A glycine sits in the loop at one end of this binding site on FAD assembly factor SdhE, from Rhodobacterales, just after a pair of arginines. The helix leading into the loop displays methionines among basic side chains, and aspartates lie on the helix beyond it.

Target sequence: MSGIPYDQLKETPGAHAGETPEHRVKRLAMRSMRRGIKEMDIILTRYADDHLEDMSADELDLYEALLGENDQDLYQWVSGQQDAPEALSELISRIANHMQSR

Starting minibinder, 79 residues: SKRELRRRLFAIVRIYPNNEEITMEEVYDAIDEILDEFLPELENEEQFQEIKEVLKEVREQIYAVERRKERRRERRARQ

Backbone model:
């Protein structure tokens, strides 16, 4: 399958030139709130509200990559229907645990 | 700023219900572009919370549209 170019599926660093860490956190919070699946809206909004401001730059990089994934895939991973990719596995587990405890 | 944000976001919500050619992905891409324009204008946390509330309202309208489309499909399938 010829796919959409990889760089079109991700936020690129140059697209947000001059962004402060505080603006980055706010942008990612807004991205968490608009998902293609209602349950993912709820899950990611709650996680971001509780954790985003405490993430390091490396954690934010990983979270931003997660937000670039397909919403149906994200739901399957968080719900345990499919295994998450290795790079995202720990983050997905944290999100799933947070969902179950709240 | 909040009034302008609302106006632009709800303009997207108005075209989505009756346009079969517009995908959910395109709707969210347009929403992202608008939100990105307002992000640099934020001066404080209160303004950010106001944006989040507008986004929640817009989101509810999008889901309401999806529910109406689904009910319409269900009625036709069993009629």
């Amino acid at each position: 399958m010829s796919g959409i170019p990889y760089d079109q599926l991700k936020e690129t660093p140059g697209a947000h030139a001059g962004e402060t860490p505080e603006h980055r956190v706010k942008r990612l919070a807004m991205r968490s709130m608009r998902r293609g699946i209602k349950e993912m809206d709820i899950i990611l909004t709650r996680y971001a509200d509780d954790h985003l401001e405490d993430m390091s730059a490396d954690e934010l990089d990983l979270y931003e990559a997660l937000l670039g994934e397909n919403d149906q895939d994200l739901y399957q991973w968080v719900s345990g229907q499919q295994d998450a990719p290795e790079a995202l596995s720990e983050l997905i587990s944290r999100i799933a645990n947070h969902m179950q405890s709240r | 700023s909040k009034r302008e944000l609302r106006r632009r976001l709800f303009a997207i919500v108005r075209i989505y219900p009756n346009n079969e050619e517009i995908t959910m992905e395109e709707v969210y891409d347009a929403i992202d572009e608008i939100l990105d324009e307002f992000l640099p204008e934020l001066e404080n946390e209160e303004q950010f919370q106001e944006i989040k509330e507008v986004l929640k309202e817009v989101r509810e309208q999008i889901y309401a549209v999806e529910r109406r489309k689904e009910r319409r499909r269900e009625r036709r399938a069993r009629q």

The binder meets the site with its second and third helices. All structures and outcomes here reflect what a prediction model makes of the interface, and none is an experimental measurement. Every mutation is in the binder, and each mutant is built on and compared with the working design, the best one so far.

## Mutant 1: Leu39Phe and Tyr63His

Leu39, in helix 2, rests against target His23, Lys26, Arg27 and Met30. Tyr63, in helix 3, touches target Ile37 and hydrogen-bonds to Asp41 and the backbone of Arg35 and Lys38. The mutant scores far below the working design and has no reliable placement. Phenylalanine may crowd its site, or histidine may be too small to replace tyrosine.

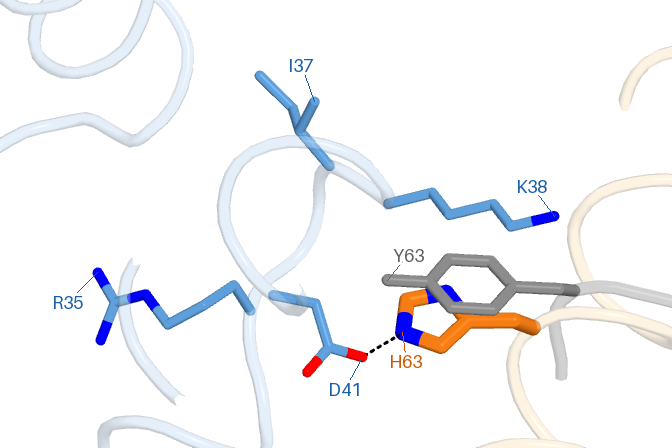
Tyr63His, with the old side chain gray, the new one orange and target Arg35, Ile37, Lys38 and Asp41 blue. The close-ups each come from a single predicted structure, whose polar contacts are dashed; the text goes by what most predictions agree on, which may be fewer bonds.

## Mutant 2: Asp32Tyr and Tyr63Asn

Asp32, in helix 2, forms salt bridges with target Arg31 and Arg34, while Tyr63 lies along the glycine loop. Changing both is predicted to impair binding. The complex is too uncertain to interpret, but lost charge pairing and a lost ring are both plausible causes.

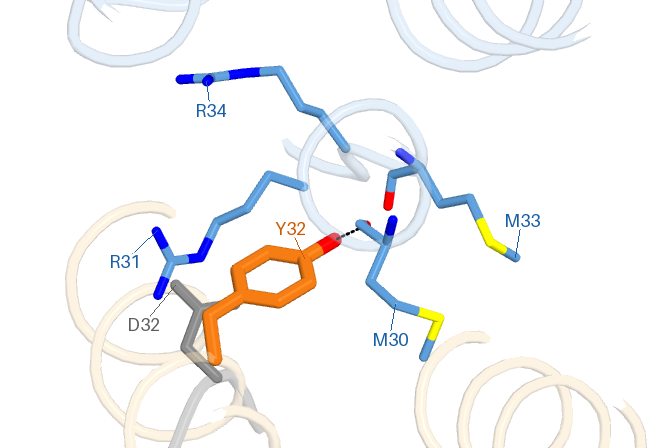
Asp32Tyr near target Met30, Arg31, Met33 and Arg34.

## Mutant 3: Asp32Gln and Glu45Arg

Asp32 pairs with the target's arginines, and Glu45, in helix 3, with target Lys26. These mutations are predicted to be very harmful, and the binder finds no settled position. Removing acids and adding a positive charge probably suits this basic surface poorly.

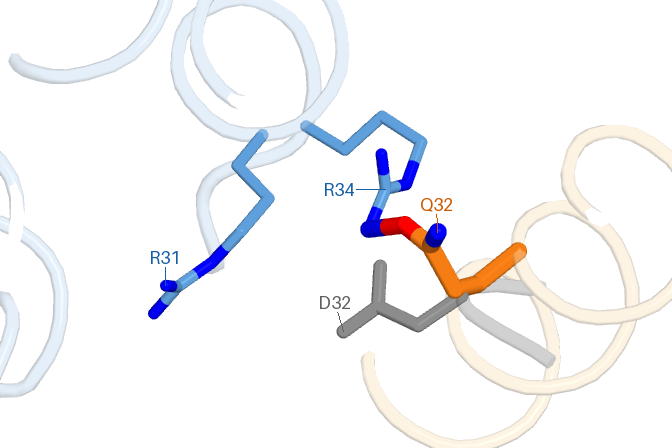
Asp32Gln beside target Arg31 and Arg34.

## Mutant 4: Leu35Val and Leu39Ser

Both helix 2 leucines contact target Met30, with Leu39 also reaching His23, Lys26 and Arg27. The result scores far below the working design. No dependable contacts emerge; the shorter side chains may leave gaps, and both favor a helix less than leucine does.

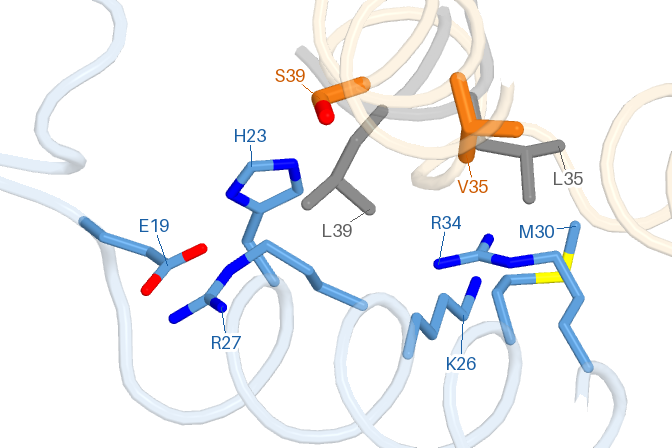
Leu39Ser and Leu35Val facing target His23, Lys26, Arg27 and Met30.

## Mutant 5: Pro40Met and Leu55Met

Pro40, in helix 2, only grazes target His23, whereas Leu55, in helix 3, nestles against target Met30, Met33 and Arg34. The pair is predicted to be harmless but brings no gain, so it is not kept. Met40 stays peripheral, and Met55 retains only the Met33 contact. Binder Tyr28 also loses its hydrogen bond to the target loop, so the contacts do not explain the even result.

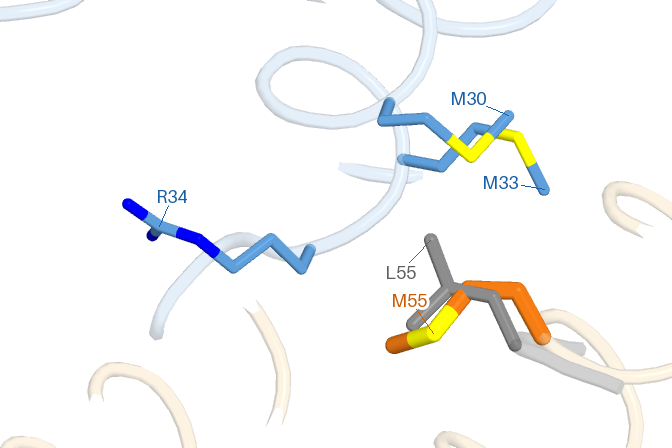
Leu55Met among target Met30, Met33 and Arg34.

## Mutant 6: Leu35Glu and Arg59Pro

Leu35 leans on target Met30. Arg59, in helix 3, forms a salt bridge with target Asp41 and a hydrogen bond to the Met33 backbone. Predicted binding is severely impaired, and the docking becomes uncertain. Proline likely disrupts the helix as well as removing the charge, and glutamate may be poorly accommodated beside a methionine.

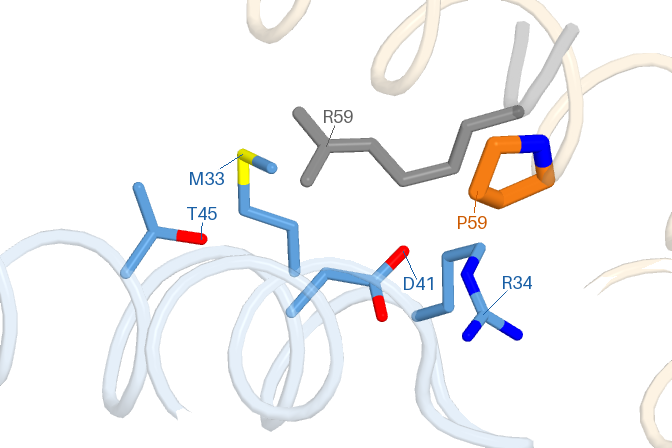
Arg59Pro near target Met33, Arg34 and Asp41.

## Mutant 7: Met24Gln and Ile51Met

Met24, in helix 2, covers target Gly36, while Ile51, in helix 3, hardly reaches target Met30. The mutant scores above the working design and replaces it. Gln24 only brushes Gly36, but Met51 now lies against Met30. Its longer, flexible side chain may account for the gain, though neither mutation is tested alone. Meanwhile, binder Leu39 loses touch with Met30, and binder Glu45 loses its salt bridge to target Lys26.

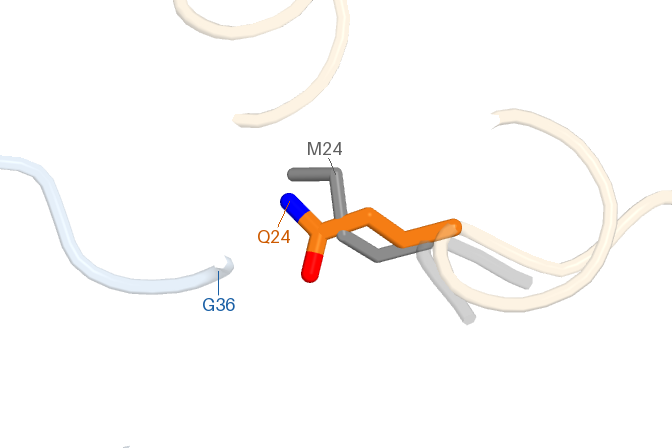
Met24Gln beside target Gly36.

## Mutant 8: Leu39Tyr and Leu42Ile

Leu39 now contacts target His23, Lys26 and Arg27, and Leu42, in the loop between the binding helices, skims Lys26. Together the mutations are predicted to be harmful. Ile42 closes on Lys26, while Tyr39 keeps Arg27 and trades His23 and Lys26 for Met30. The ring may fit this surface less well than leucine.

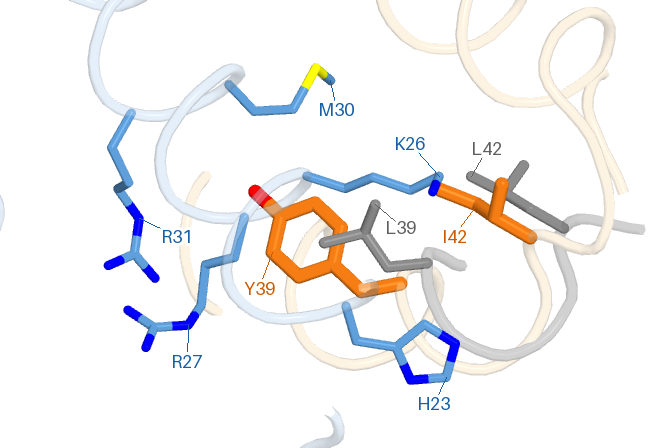
Leu39Tyr and Leu42Ile with target His23, Lys26, Arg27, Met30 and Arg31.

## Mutant 9: Arg59Lys and Tyr63Phe

Arg59 and Tyr63 both engage target Asp41, and they hydrogen-bond to the target backbone at Met33 and Arg35, respectively. This combination is predicted to improve binding and becomes the working design. Lys59 keeps the Asp41 salt bridge, touches Arg34 and takes over the bond to Arg35. Phe63 spreads across target Gly36, Ile37, Lys38 and Asp41. The pair appears to divide the work, with lysine making the polar contacts and the ring covering the loop. Binder Glu45 regains its salt bridge to target Lys26, while binder Glu60 loses its pairing with Lys38.

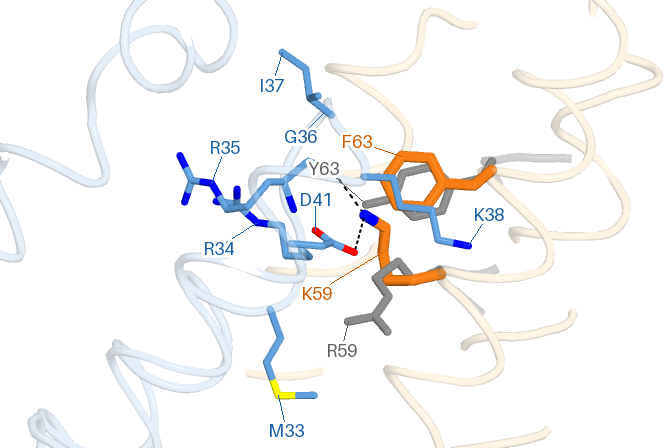
Tyr63Phe and Arg59Lys along target Met33 to Lys38, with Asp41.

## Mutant 10: Leu35Glu and Leu42Met

Leu35 sits against target Met30, and Leu42 is in faint contact with target Lys26. The mutant falls far below the working design, without a trustworthy binding mode. Glu35 is shared with mutant 6, which suggests, without proving, that a negative charge is unwelcome here.

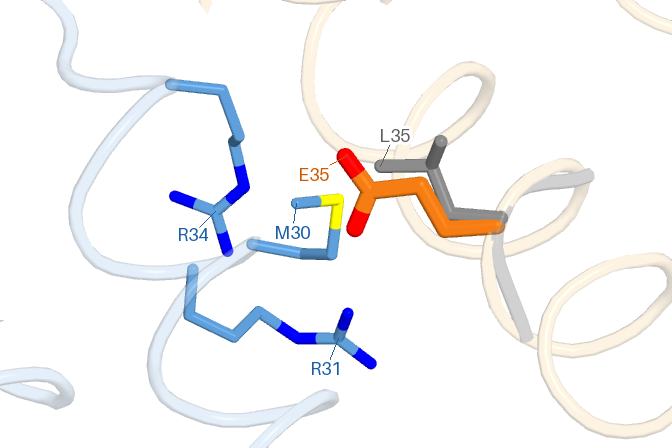
Leu35Glu, laid onto the earlier design's pose, near target Met30, Arg31 and Arg34.

## Mutant 11: Leu39Lys and Phe63Trp

Leu39 adjoins target His23, Lys26 and Arg27, and Phe63 covers the glycine loop. Replacing them is predicted to be highly harmful, leaving the binder's position unresolved. Lysine could be repelled by its basic neighbors, and tryptophan could be too bulky for the loop.

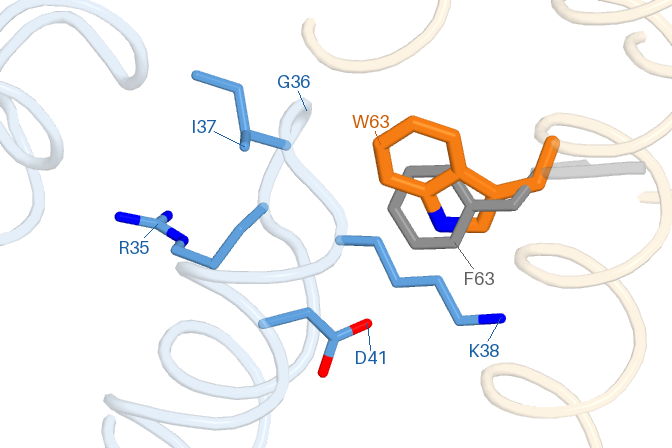
Phe63Trp by target Arg35 to Lys38 and Asp41.

## Mutant 12: Leu39Phe and Phe63Ala

The same leucine and phenylalanine hold opposite ends of the site, near target Lys26 and Gly36. This mutant scores far below the working design, and its arrangement on the target is unclear. Alanine probably leaves the loop uncovered, although Phe39, also present in mutant 1, may contribute.

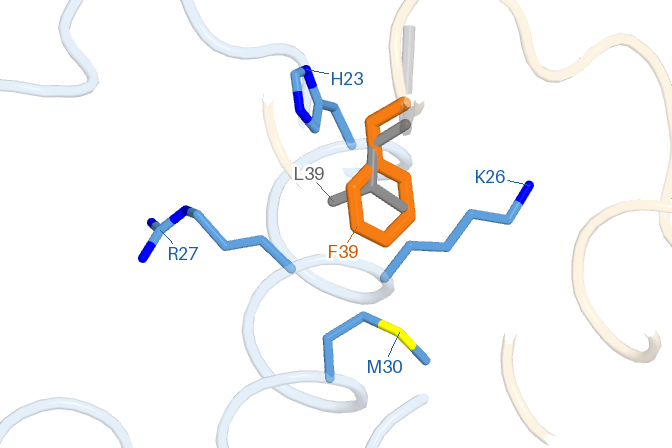
Leu39Phe, laid onto the earlier design's pose, with target His23, Lys26, Arg27 and Met30.

## Mutant 13: Tyr28Glu and Glu45Asp

Tyr28, in helix 2, lies over target Arg34, Arg35 and Gly36 and hydrogen-bonds to the Arg35 backbone. Glu45 pairs with target Lys26. The mutations are predicted to impair binding greatly. Both new acids make only glancing contact, and binder Asp32 loses its salt bridge to target Arg31. Complementary charge seems insufficient when the side chain lacks the needed shape or reach.

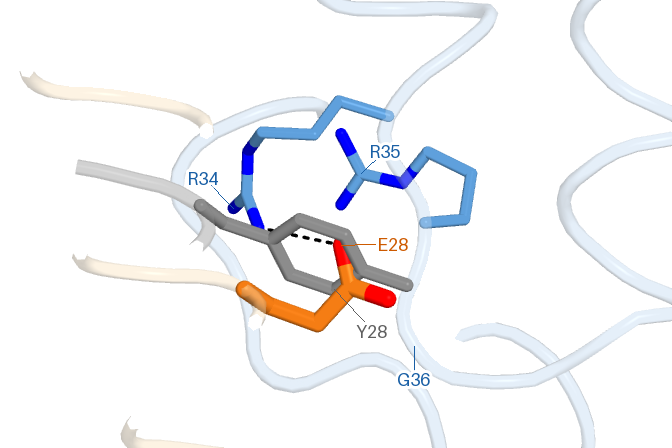
Tyr28Glu facing target Arg34, Arg35 and Gly36.

## Mutant 14: Asp32Glu and Phe48Tyr

Asp32 bridges target Arg31 and Arg34, and Phe48, in helix 3, presses against target Lys26 and Met30. The predicted harm is large, and no credible complex forms in the model. Both changes are chemically modest, so the fit may be tight: glutamate could overshoot the arginines, or the added hydroxyl could lack room.

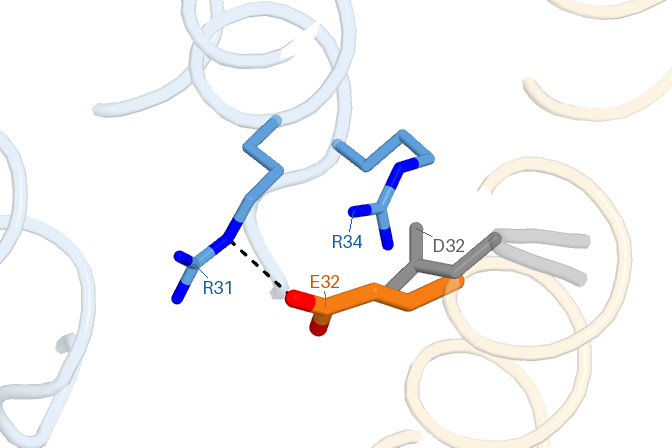
Asp32Glu with target Arg31 and Arg34.

## Mutant 15: Phe63Leu and Arg67Gln

Phe63 spans target Gly36 to Lys38 and Asp41, while Arg67, farther along helix 3, sits near the like charge of target Lys38. The mutant scores below the working design. Gln67 makes no lasting contact, and Leu63 merely skims the loop. Any relief of repulsion is apparently outweighed by losing the broad ring.

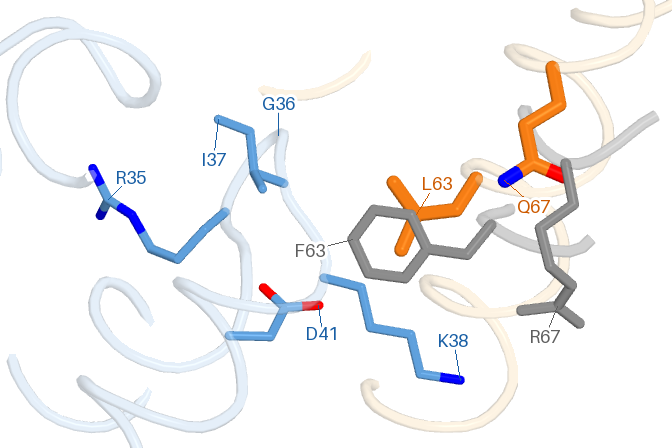
Phe63Leu and Arg67Gln near target Arg35 to Lys38 and Asp41.

## Mutant 16: Leu35Asn and Glu70Gln

Leu35 touches target Met30, whereas Glu70, in helix 3, has no consistent partner on the target. These mutations are predicted to be helpful, and both pass into the working design. Asn35 keeps the Met30 contact, Gln70 stays clear of the target, and binder Lys52 loses contact with Met30. The contacts do not explain the gain. Asparagine may be accommodated because it is neutral, unlike glutamate, and branches at the same carbon as leucine, unlike valine.

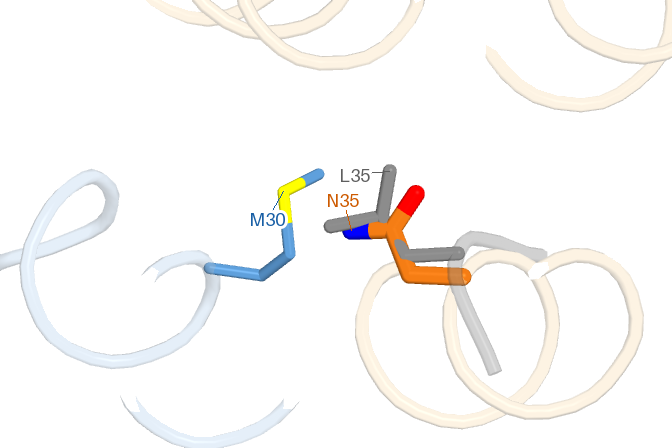
Leu35Asn against target Met30.

## Mutant 17: Lys59Tyr and Phe63Met

Lys59 links target Asp41 and the Arg35 backbone, next to Phe63 on the glycine loop. The mutant scores far below the working design. Tyr59 lies against target Met33 and Arg34 but makes neither polar link, and Met63 scarcely meets the loop. Binder Leu39 gains contacts, while Leu42 and Glu45 release target Lys26. A weaker hold on the loop is the likely cost.

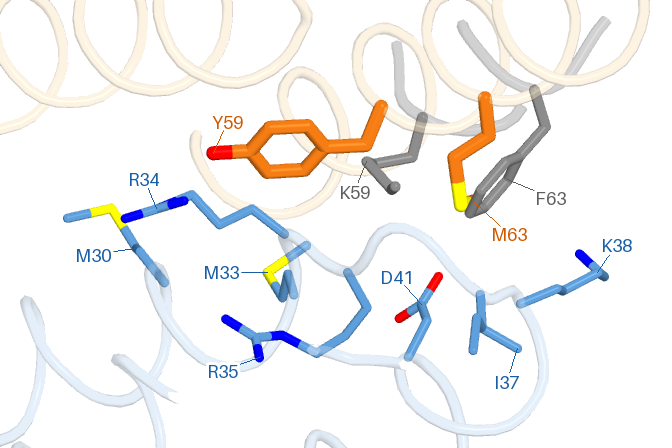
Phe63Met and Lys59Tyr with target Met33, Arg34, Arg35, Ile37, Lys38 and Asp41.

## Mutant 18: Phe48Leu and Lys52Pro

Phe48 contacts target Lys26 and Met30. Lys52, one turn along helix 3, runs past target Met33 to a salt bridge with Asp49. Predicted binding suffers badly, and the binder cannot be placed with confidence. Proline probably distorts the helix while removing that bridge, which obscures any effect of Leu48.

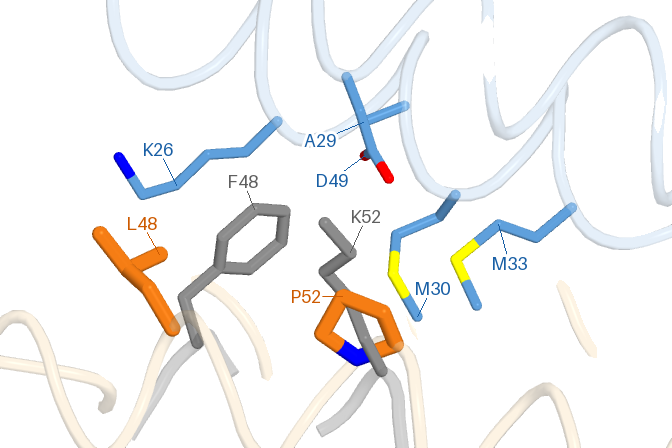
Phe48Leu and Lys52Pro, laid onto the earlier design's pose, near target Lys26, Met30, Met33 and Asp49.

## Mutant 19: Glu45Arg and Phe63Tyr

Glu45 pairs with target Lys26 but also lies near the like charge of target Glu53, and Phe63 covers the glycine loop. The combination is predicted to be harmful. Tyr63 restores hydrogen bonds to target Asp41 and the Arg35 backbone but gives up Gly36. Arg45 finds no stable partner, and binder Leu42 leaves Lys26. The lost salt bridge may matter, although mutant 7 scores well without it, so the cause remains uncertain.

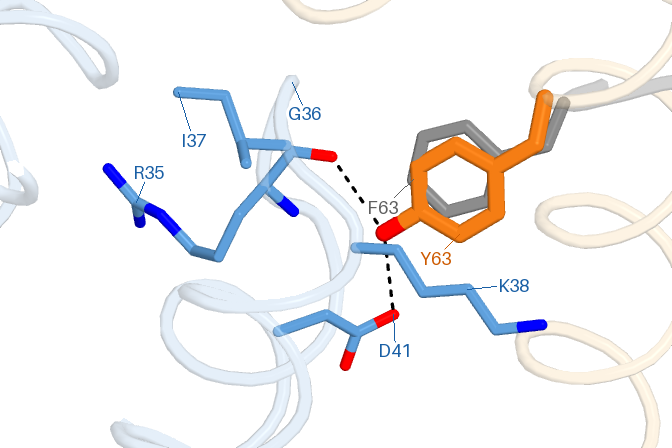
Phe63Tyr along target Arg35 to Lys38, with Asp41.

## What the target wants

The best design is mutant 16, which carries Met24Gln, Leu35Asn, Ile51Met, Arg59Lys, Tyr63Phe and Glu70Gln. It scores far above the starting design, and its interface is predicted with confidence.

Final sequence: SKRELRRRLFAIVRIYPNNEEITQEEVYDAIDEINDEFLPELENEEQFQEMKEVLKEVKEQIFAVERRKQRRRERRARQ

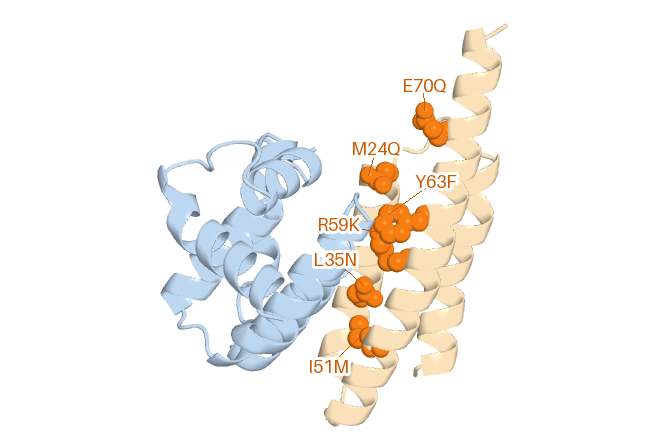
The whole final complex, with the target pale blue, the binder pale orange and side chains that differ from the start as orange spheres.

Because the mutations come in pairs, preferences at single positions remain inferences. The predictions favor a nonpolar center, with binder Phe48, Met51 and Leu55 gathered on target Met30 and Leu55 extending to Met33. Leu39 suits the stems of target Lys26 and Arg27, and position 35 accepts neutral leucine or asparagine. At the glycine loop they favor rings, Tyr28 and Phe63, together with Lys59 reaching target Asp41 and the Arg35 backbone.

Around this center, the favored charges complement the target's. Binder Asp32 meets target Arg31 and Arg34, Asp36 meets Arg31, and Glu45 meets Lys26. Binder Lys52 pairs with target Asp49, and Glu60 with Lys38.

The predictions argue against proline within helix 3, glutamate at positions 28 and 35, and replacing Asp32, Leu39 or Glu45, even with a close relative of either acid. At position 63, phenylalanine is the favored choice over smaller, nonaromatic or much bulkier side chains.